Fitting a nanobody to a charged patch on succinate dehydrogenase assembly factor 2

How does a binder grip a surface that is positive on one side, negative on the other, and offers little hydrophobic area beyond a tryptophan? That is the problem posed by this site on succinate dehydrogenase assembly factor 2 from Teredinibacter turnerae. The binder is a 122-residue nanobody. All structures and binding effects here are computed estimates, and none has been measured.

Target sequence: MDINRLRWASRRGMLELDLVLLPFLENHFHSLNAEDQRFFETLLECEDQDLFNWFLRKNLPDDENLRRIVTIILSHTGLQDGR

Starting nanobody: QVQLVESGGGSVQPGGSLRLSCVVSGYTSYIKKTGWFRQVPGKGLEWVSGIITRDGTTYYADSVKGRFTISQDNAKNTVYLQMNSLKPEDTAMYYCAARRANPYTGRLKDYWGKGTQVTVSS

Here is the predicted structure of the unmutated complex.
Amino acid sequence: MDINRLRWASRRGMLELDLVLLPFLENHFHSLNAEDQRFFETLLECEDQDLFNWFLRKNLPDDENLRRIVTIILSHTGLQDGR
Amino acid sequence: QVQLVESGGGSVQPGGSLRLSCVVSGYTSYIKKTGWFRQVPGKGLEWVSGIITRDGTTYYADSVKGRFTISQDNAKNTVYLQMNSLKPEDTAMYYCAARRANPYTGRLKDYWGKGTQVTVSS
């Protein structure tokens, strides 16, 4: 998936999610290996309630592939609690 | 099944205007957003604009900000792209896309139209 389609899929129109997904896409997506890039693309097919639960409430997904990419994103986001 | 049909393309001189329409038919419930992409032969797709169905929030590529306006009429299942101050570099095939949530699984899928040609030349 090219960068423009990724931006389309990443922009949710919800501030909390846009502040997680868009900076990650712009700053870190291209440094992912091909498998993790595919996991990111799969993650973008999930609904906003799931993404909010995983990123903001830190209730990680049961699926191991989604859990891996969510964990990577959380390690790079500035929206997590603490320092 | 979701189908998208674009219309309103054509040829205009630089500085002219066109209004594109995208009619969405079939199973139109659960569409989360609709947008426009364009493609010049030999290049990849370029995202142009998008609109969030629930609240009408709009987004634009930097190359079209201030010149293009996306809007929706949900009663008609139609999304519009008003293109003003057209330039030769706006020449492309314009595609409508919609992102829909599956009501059983929640998974998002993208649907694409067949495109409408826009040509800007003197």

Numbering runs sequentially along each chain and follows no antibody scheme. The target presents W8 on a helix, followed by a loop carrying R11, R12 and G13, with the acidic stretch E45, C46, E47 and D48 nearby. At the start, the nanobody's CDR1 and framework meet the tryptophan, CDR2 lies against the basic loop, and CDR3 reaches the acidic side. All mutations are in the nanobody, and each variant is built from and compared with the best design so far.

1. Do Y59R and R107H impair binding? Result: yes, predicted binding is weaker. Y59 in CDR2 lay against the target's R11, and R107 in CDR3 formed a salt bridge with the target's E45. The variant has no reliable pose. Arginine may be repelled by R11, while histidine is shorter and mostly uncharged, so either change could be responsible.

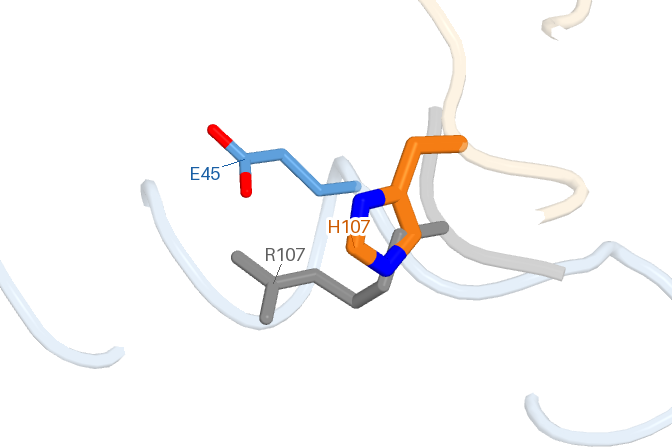
R107H near the target's E45, with the old side chain gray, the new one orange and target residues blue. Throughout, dashed lines are the polar contacts of just the one model drawn; only those that persist from model to model count as bonds in the text.

2. How should I52S and Y59L compare with the best design so far? Result: binding is likely impaired. These CDR2 positions covered the target's G13 and R11, and no convincing placement emerges after the change. Both replacements are smaller, which may leave the loop poorly covered.

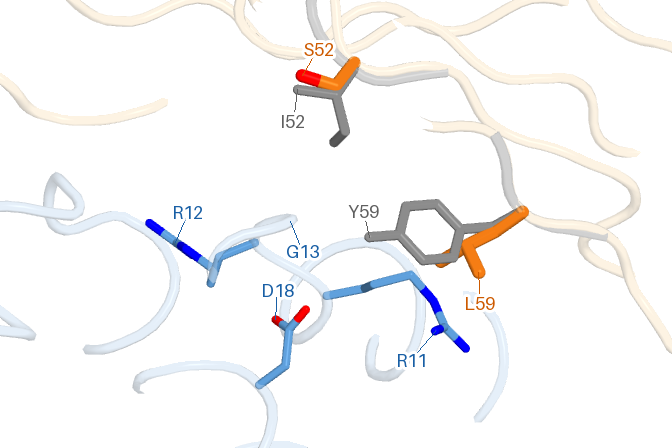
I52S and Y59L laid onto the earlier design's pose, near the target's R11, R12, G13 and D18.

3. Are T34G and A101R expected to raise or lower affinity? Result: they are expected to raise it. Position 34 in CDR1 only grazes the target's W8, before and after. In CDR3, alanine made no lasting contact, but R101 lies along the target's E47 and forms a salt bridge with it. That pairing is the likeliest explanation, though the glycine may contribute. Both mutations are carried forward.

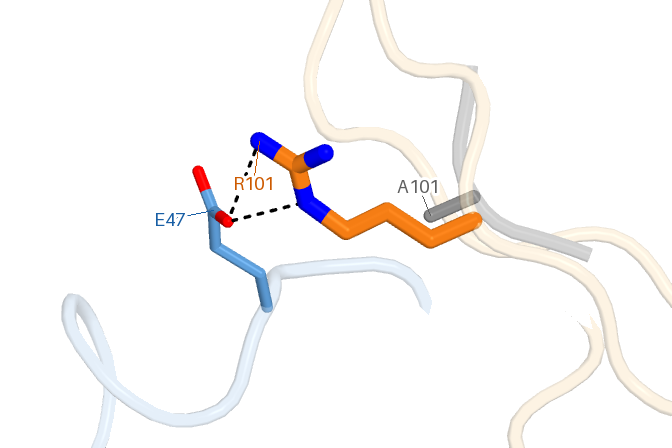
A101R beside the target's E47.

4. Do G35R and Y59D weaken binding? Result: yes, the predicted loss is large. G35 in CDR1 sat at the edge of the target's W8, where arginine may not fit. Aspartate could in principle attract the target's R11, but it lacks tyrosine's broad ring. With the pose uncertain, these remain guesses.

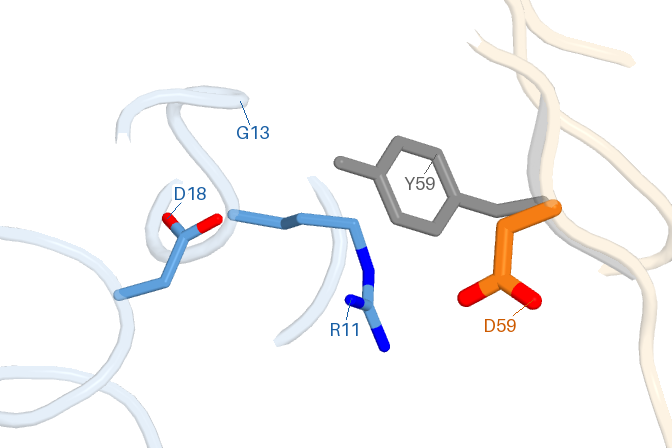
Y59D laid onto the earlier design's pose, near the target's R11, G13 and D18.

5. What is the expected outcome of N102V and Y104E? Result: binding is likely improved. Neither CDR3 position holds a steady contact with the target, before or after, so contacts do not explain the gain. An effect on loop shape or overall charge is possible. Both mutations are kept.

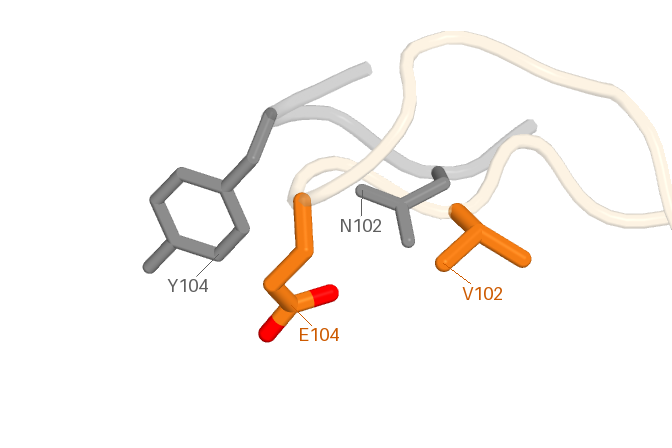
N102V and Y104E, with no target residue close enough to be drawn.

6. Should R101S and L108F enhance or reduce affinity? Result: a sharp reduction is expected. Serine cannot reproduce R101's salt bridge to the target's E47. L108 in CDR3 rested on the target's E45 and C46 and made a backbone-to-backbone hydrogen bond with E45, an arrangement a bulky ring might disturb. The model finds no dependable pose.

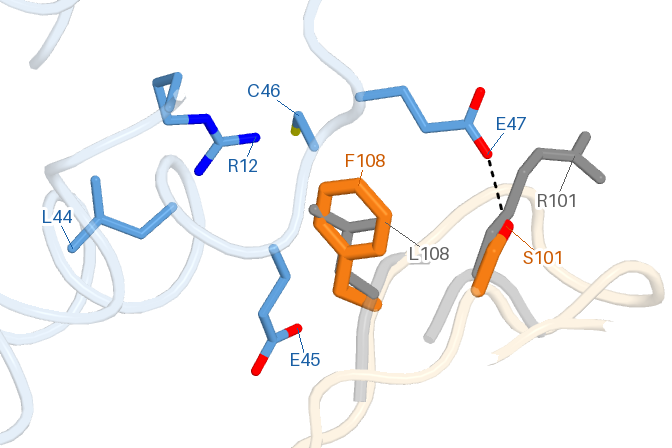
R101S and L108F near the target's R12 and L44 through E47.

7. Is binding impaired by I52V and L108F? Result: yes, severely, according to the prediction. The pose is again unresolved. Phenylalanine at 108 now accompanies a different partner with a similar outcome, which casts suspicion on it, although valine also trims the side chain covering the target's G13.

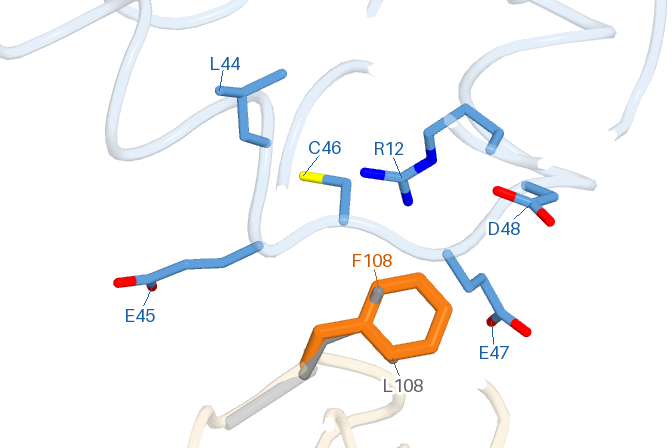
L108F near the target's R12 and L44 through D48.

8. How are I52N and R101M predicted to fare? Result: binding is likely much weaker. N52 loses isoleucine's contact with the target's G13. M101 still lies against the target's E47 but has no charge for a salt bridge. The nanobody's D110 gains packing against the target's W8, which apparently does not compensate.

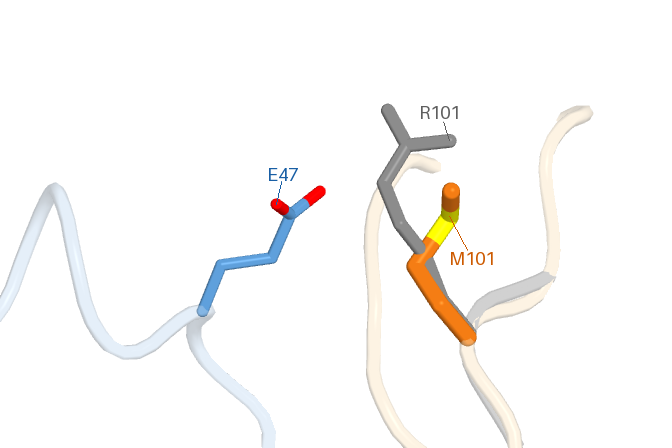
R101M beside the target's E47.

9. Which way should G34N and G35S move affinity? Result: it is expected to fall steeply. Both glycines only brushed the target's W8, yet the variant has no trustworthy pose. Glycine permits tight spaces and unusual backbone angles, and one of these positions may depend on that.

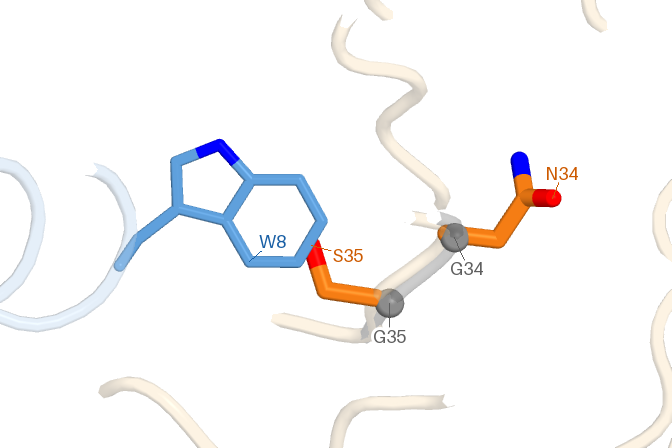
G34N and G35S laid onto the earlier design's pose, near the target's W8.

10. Do K33Q and E104Y harm binding? Result: yes, predicted binding is far weaker. In CDR1, Q33 keeps lysine's hydrogen bonds to the backbone of the target's W8 and R11, along with its packing on W8. The restored Y104 stays clear of the target. Elsewhere, the nanobody's K32, G34 and F37 gain contacts with the target's D48, W8 and R5, respectively, while L108 loses the target's C46 and D110 loses its hydrogen bond to W8. This mixed exchange does not readily explain so large a drop.

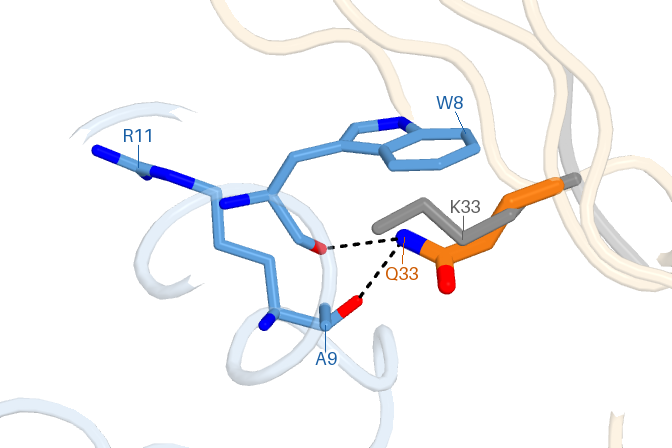
K33Q near the target's W8, A9 and R11.

11. What should K33W and I52Y do to binding? Result: it is likely to be greatly impaired. K33 reached the target's backbone at W8 and R11, and I52 fitted against the target's G13. Large rings may crowd these close approaches, though no pose is firm enough to show it.

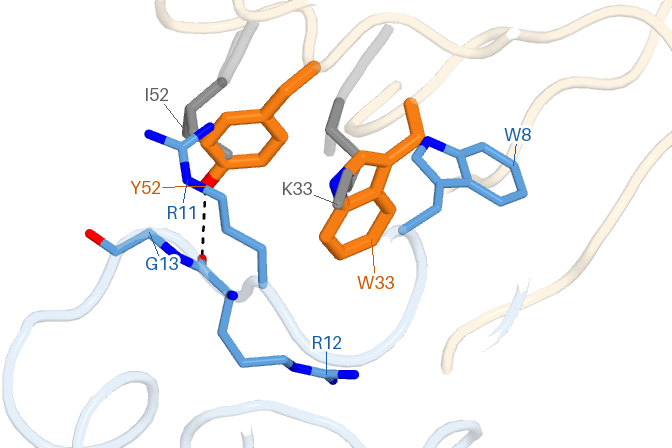
K33W and I52Y near the target's W8, R11, R12 and G13.

12. Are G106W and L108F expected to enhance or reduce affinity? Result: they are expected to reduce it greatly. G106 in CDR3 only skimmed the target's E47, and L108 sat on the target's E45 and C46. The variant cannot be placed reliably, plausibly because it adds so much bulk along the acidic stretch.

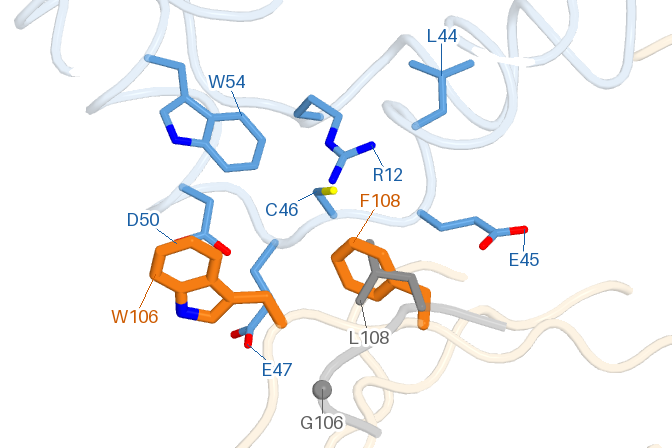
G106W and L108F laid onto the earlier design's pose, near the target's R12, L44 through E47, D50 and W54.

13. Do Y59P and R99I impair binding? Result: yes, heavily, in the model. Y59 covered the target's R11 and G13. R99 in CDR3 lay across the target's W8 and A9 and hydrogen-bonded to the backbone of A9 and L44. Isoleucine removes a like charge near the target's R12 but cannot make those side-chain bonds, and proline may distort CDR2. No clear pose remains.

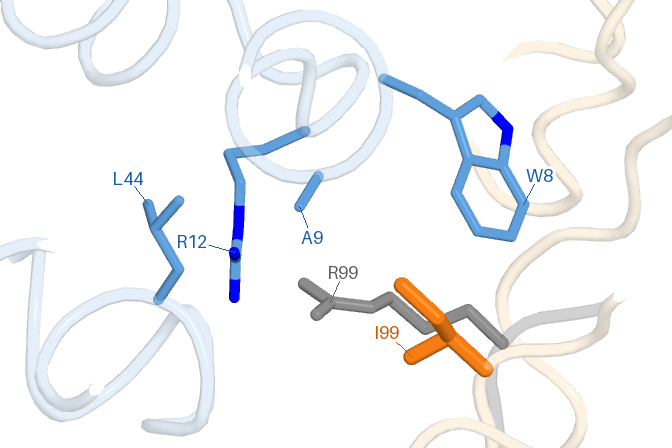
R99I near the target's W8, A9, R12 and L44.

14. How should G34D and R99K compare with the best design so far? Result: binding is likely much worse. D34 still just grazes the target's W8, but K99 loses arginine's packing and hydrogen bonds and merely brushes the target's E45. The pose shifts: the nanobody's I31, K33 and F37 gain contacts with the target's G13, A9 and R5, while its L45, I52 and A97 lose the target's N4, G13 and W8. This suggests that charge alone is insufficient at 99, although the aspartate may share the blame.

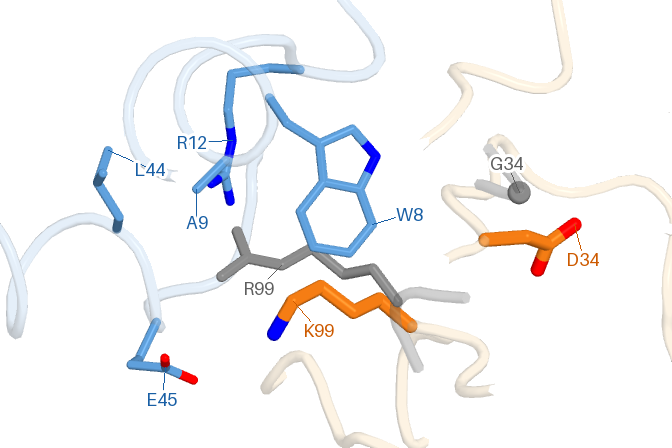
G34D and R99K near the target's W8, A9, R12, L44 and E45.

15. Should Y59I and L108V raise or lower affinity? Result: a large fall is expected. Both side chains remain hydrophobic but become smaller and branch next to the backbone. They may no longer fit the target's R11 and G13, or its E45 and C46, and the pose is left in doubt.

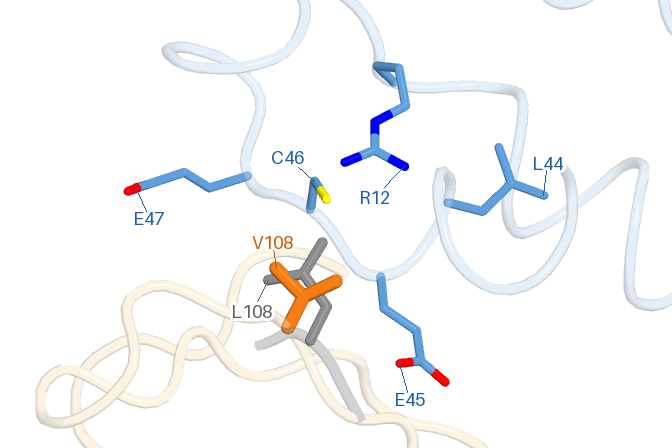
L108V near the target's R12 and L44 through E47.

16. Is binding weakened by G35Y and R54Y? Result: yes, the modelled loss is severe. G35 lightly touched the target's W8, as R54 in CDR2 did the target's G13. No settled pose is found. Arginine, serine and tyrosine at 35 have each accompanied a large loss, hinting that there is little room there.

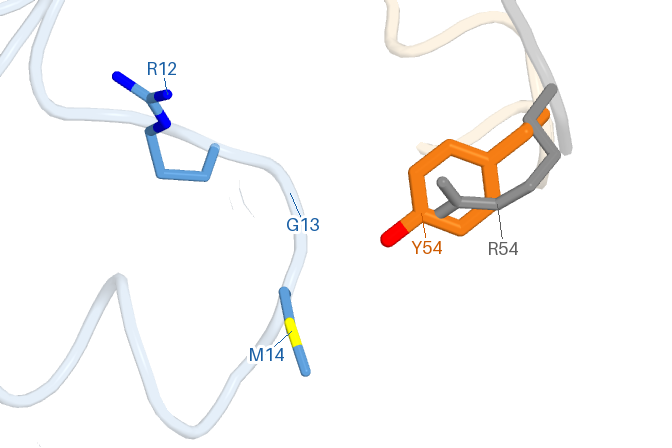
R54Y laid onto the earlier design's pose, near the target's R12, G13 and M14.

17. What outcome is expected from G34T and L108I? Result: binding is likely far weaker. The restored T34 stays at the margin of the target's W8. I108 keeps its backbone bond and packing with the target's E45 but rests on E47 in place of C46. The nanobody's A97 and D110 lose contacts with W8, and R99 loses its bond to the target's A9. Altered branching at 108 may unsettle CDR3, though threonine could contribute too.

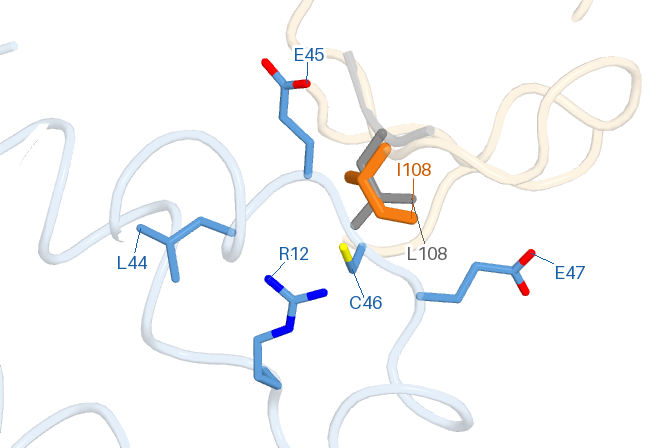
L108I near the target's R12 and L44 through E47.

18. Are G34N and R100I expected to enhance or reduce affinity? Result: they are expected to enhance it. N34 only skirts the target's W8, position 100 in CDR3 has no steady contact either way, and R99 loses its bond to the target's A9. Contacts therefore leave the gain unexplained. G34N also appeared in variant 9, so either G35S caused that loss or R100I offsets a cost here. Both mutations are kept.

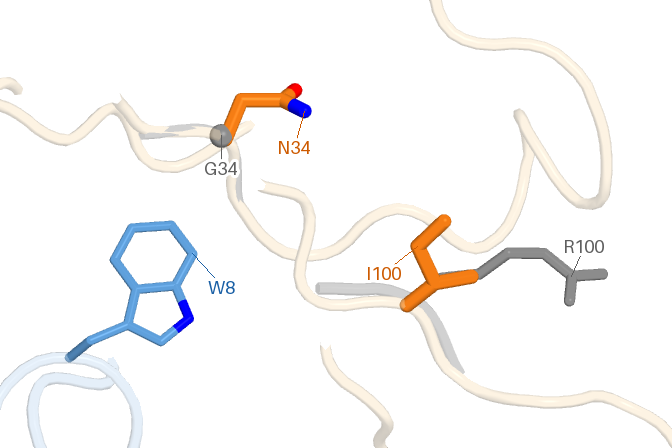
G34N and R100I, with the target's W8.

Variant 18 is the best design overall. It differs from the start by T34N, R100I, A101R, N102V and Y104E, has a confidently modelled interface, and is predicted to bind far better.

Final nanobody: QVQLVESGGGSVQPGGSLRLSCVVSGYTSYIKKNGWFRQVPGKGLEWVSGIITRDGTTYYADSVKGRFTISQDNAKNTVYLQMNSLKPEDTAMYYCAARIRVPETGRLKDYWGKGTQVTVSS

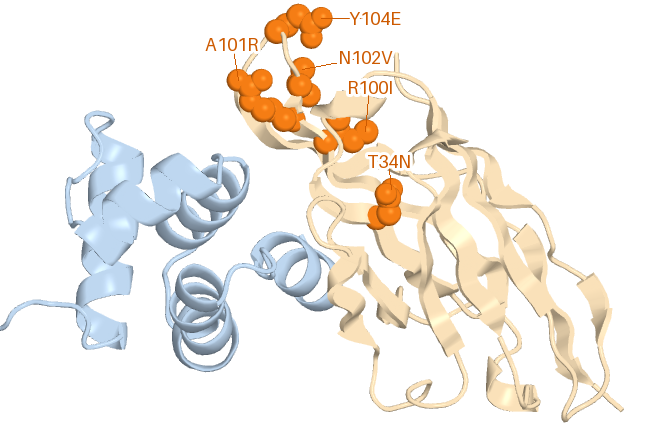
The whole final complex, with the target pale blue, the nanobody pale orange and the side chains that differ from the start as orange spheres.

What does this target want from a binder? Mutations came in pairs, so preferences at individual positions are inferences. Around the target's W8, the predictions favor packing from the nanobody's F37, A97, K33 and R99, plus a hydrogen bond from D110. The long, basic side chains at 33 and 99 also bond to the target's backbone, while the backbone of framework L45 bonds to the target's N4. Against the basic loop, the predictions favor hydrophobic I52 on the target's G13 and aromatic Y59 on its R11. On the acidic side, they favor arginines at 101 and 107 for the target's E47 and E45, and leucine at 108 against its E45 and C46.

The predictions argue against adding a side chain at 35, removing the charges that face the glutamates, or replacing I52, Y59, R99 or L108, even with close chemical relatives. The more promising places to vary are 34, 100, 102 and 104, which touch the target little or not at all, though some variants altered there also suffer large predicted losses.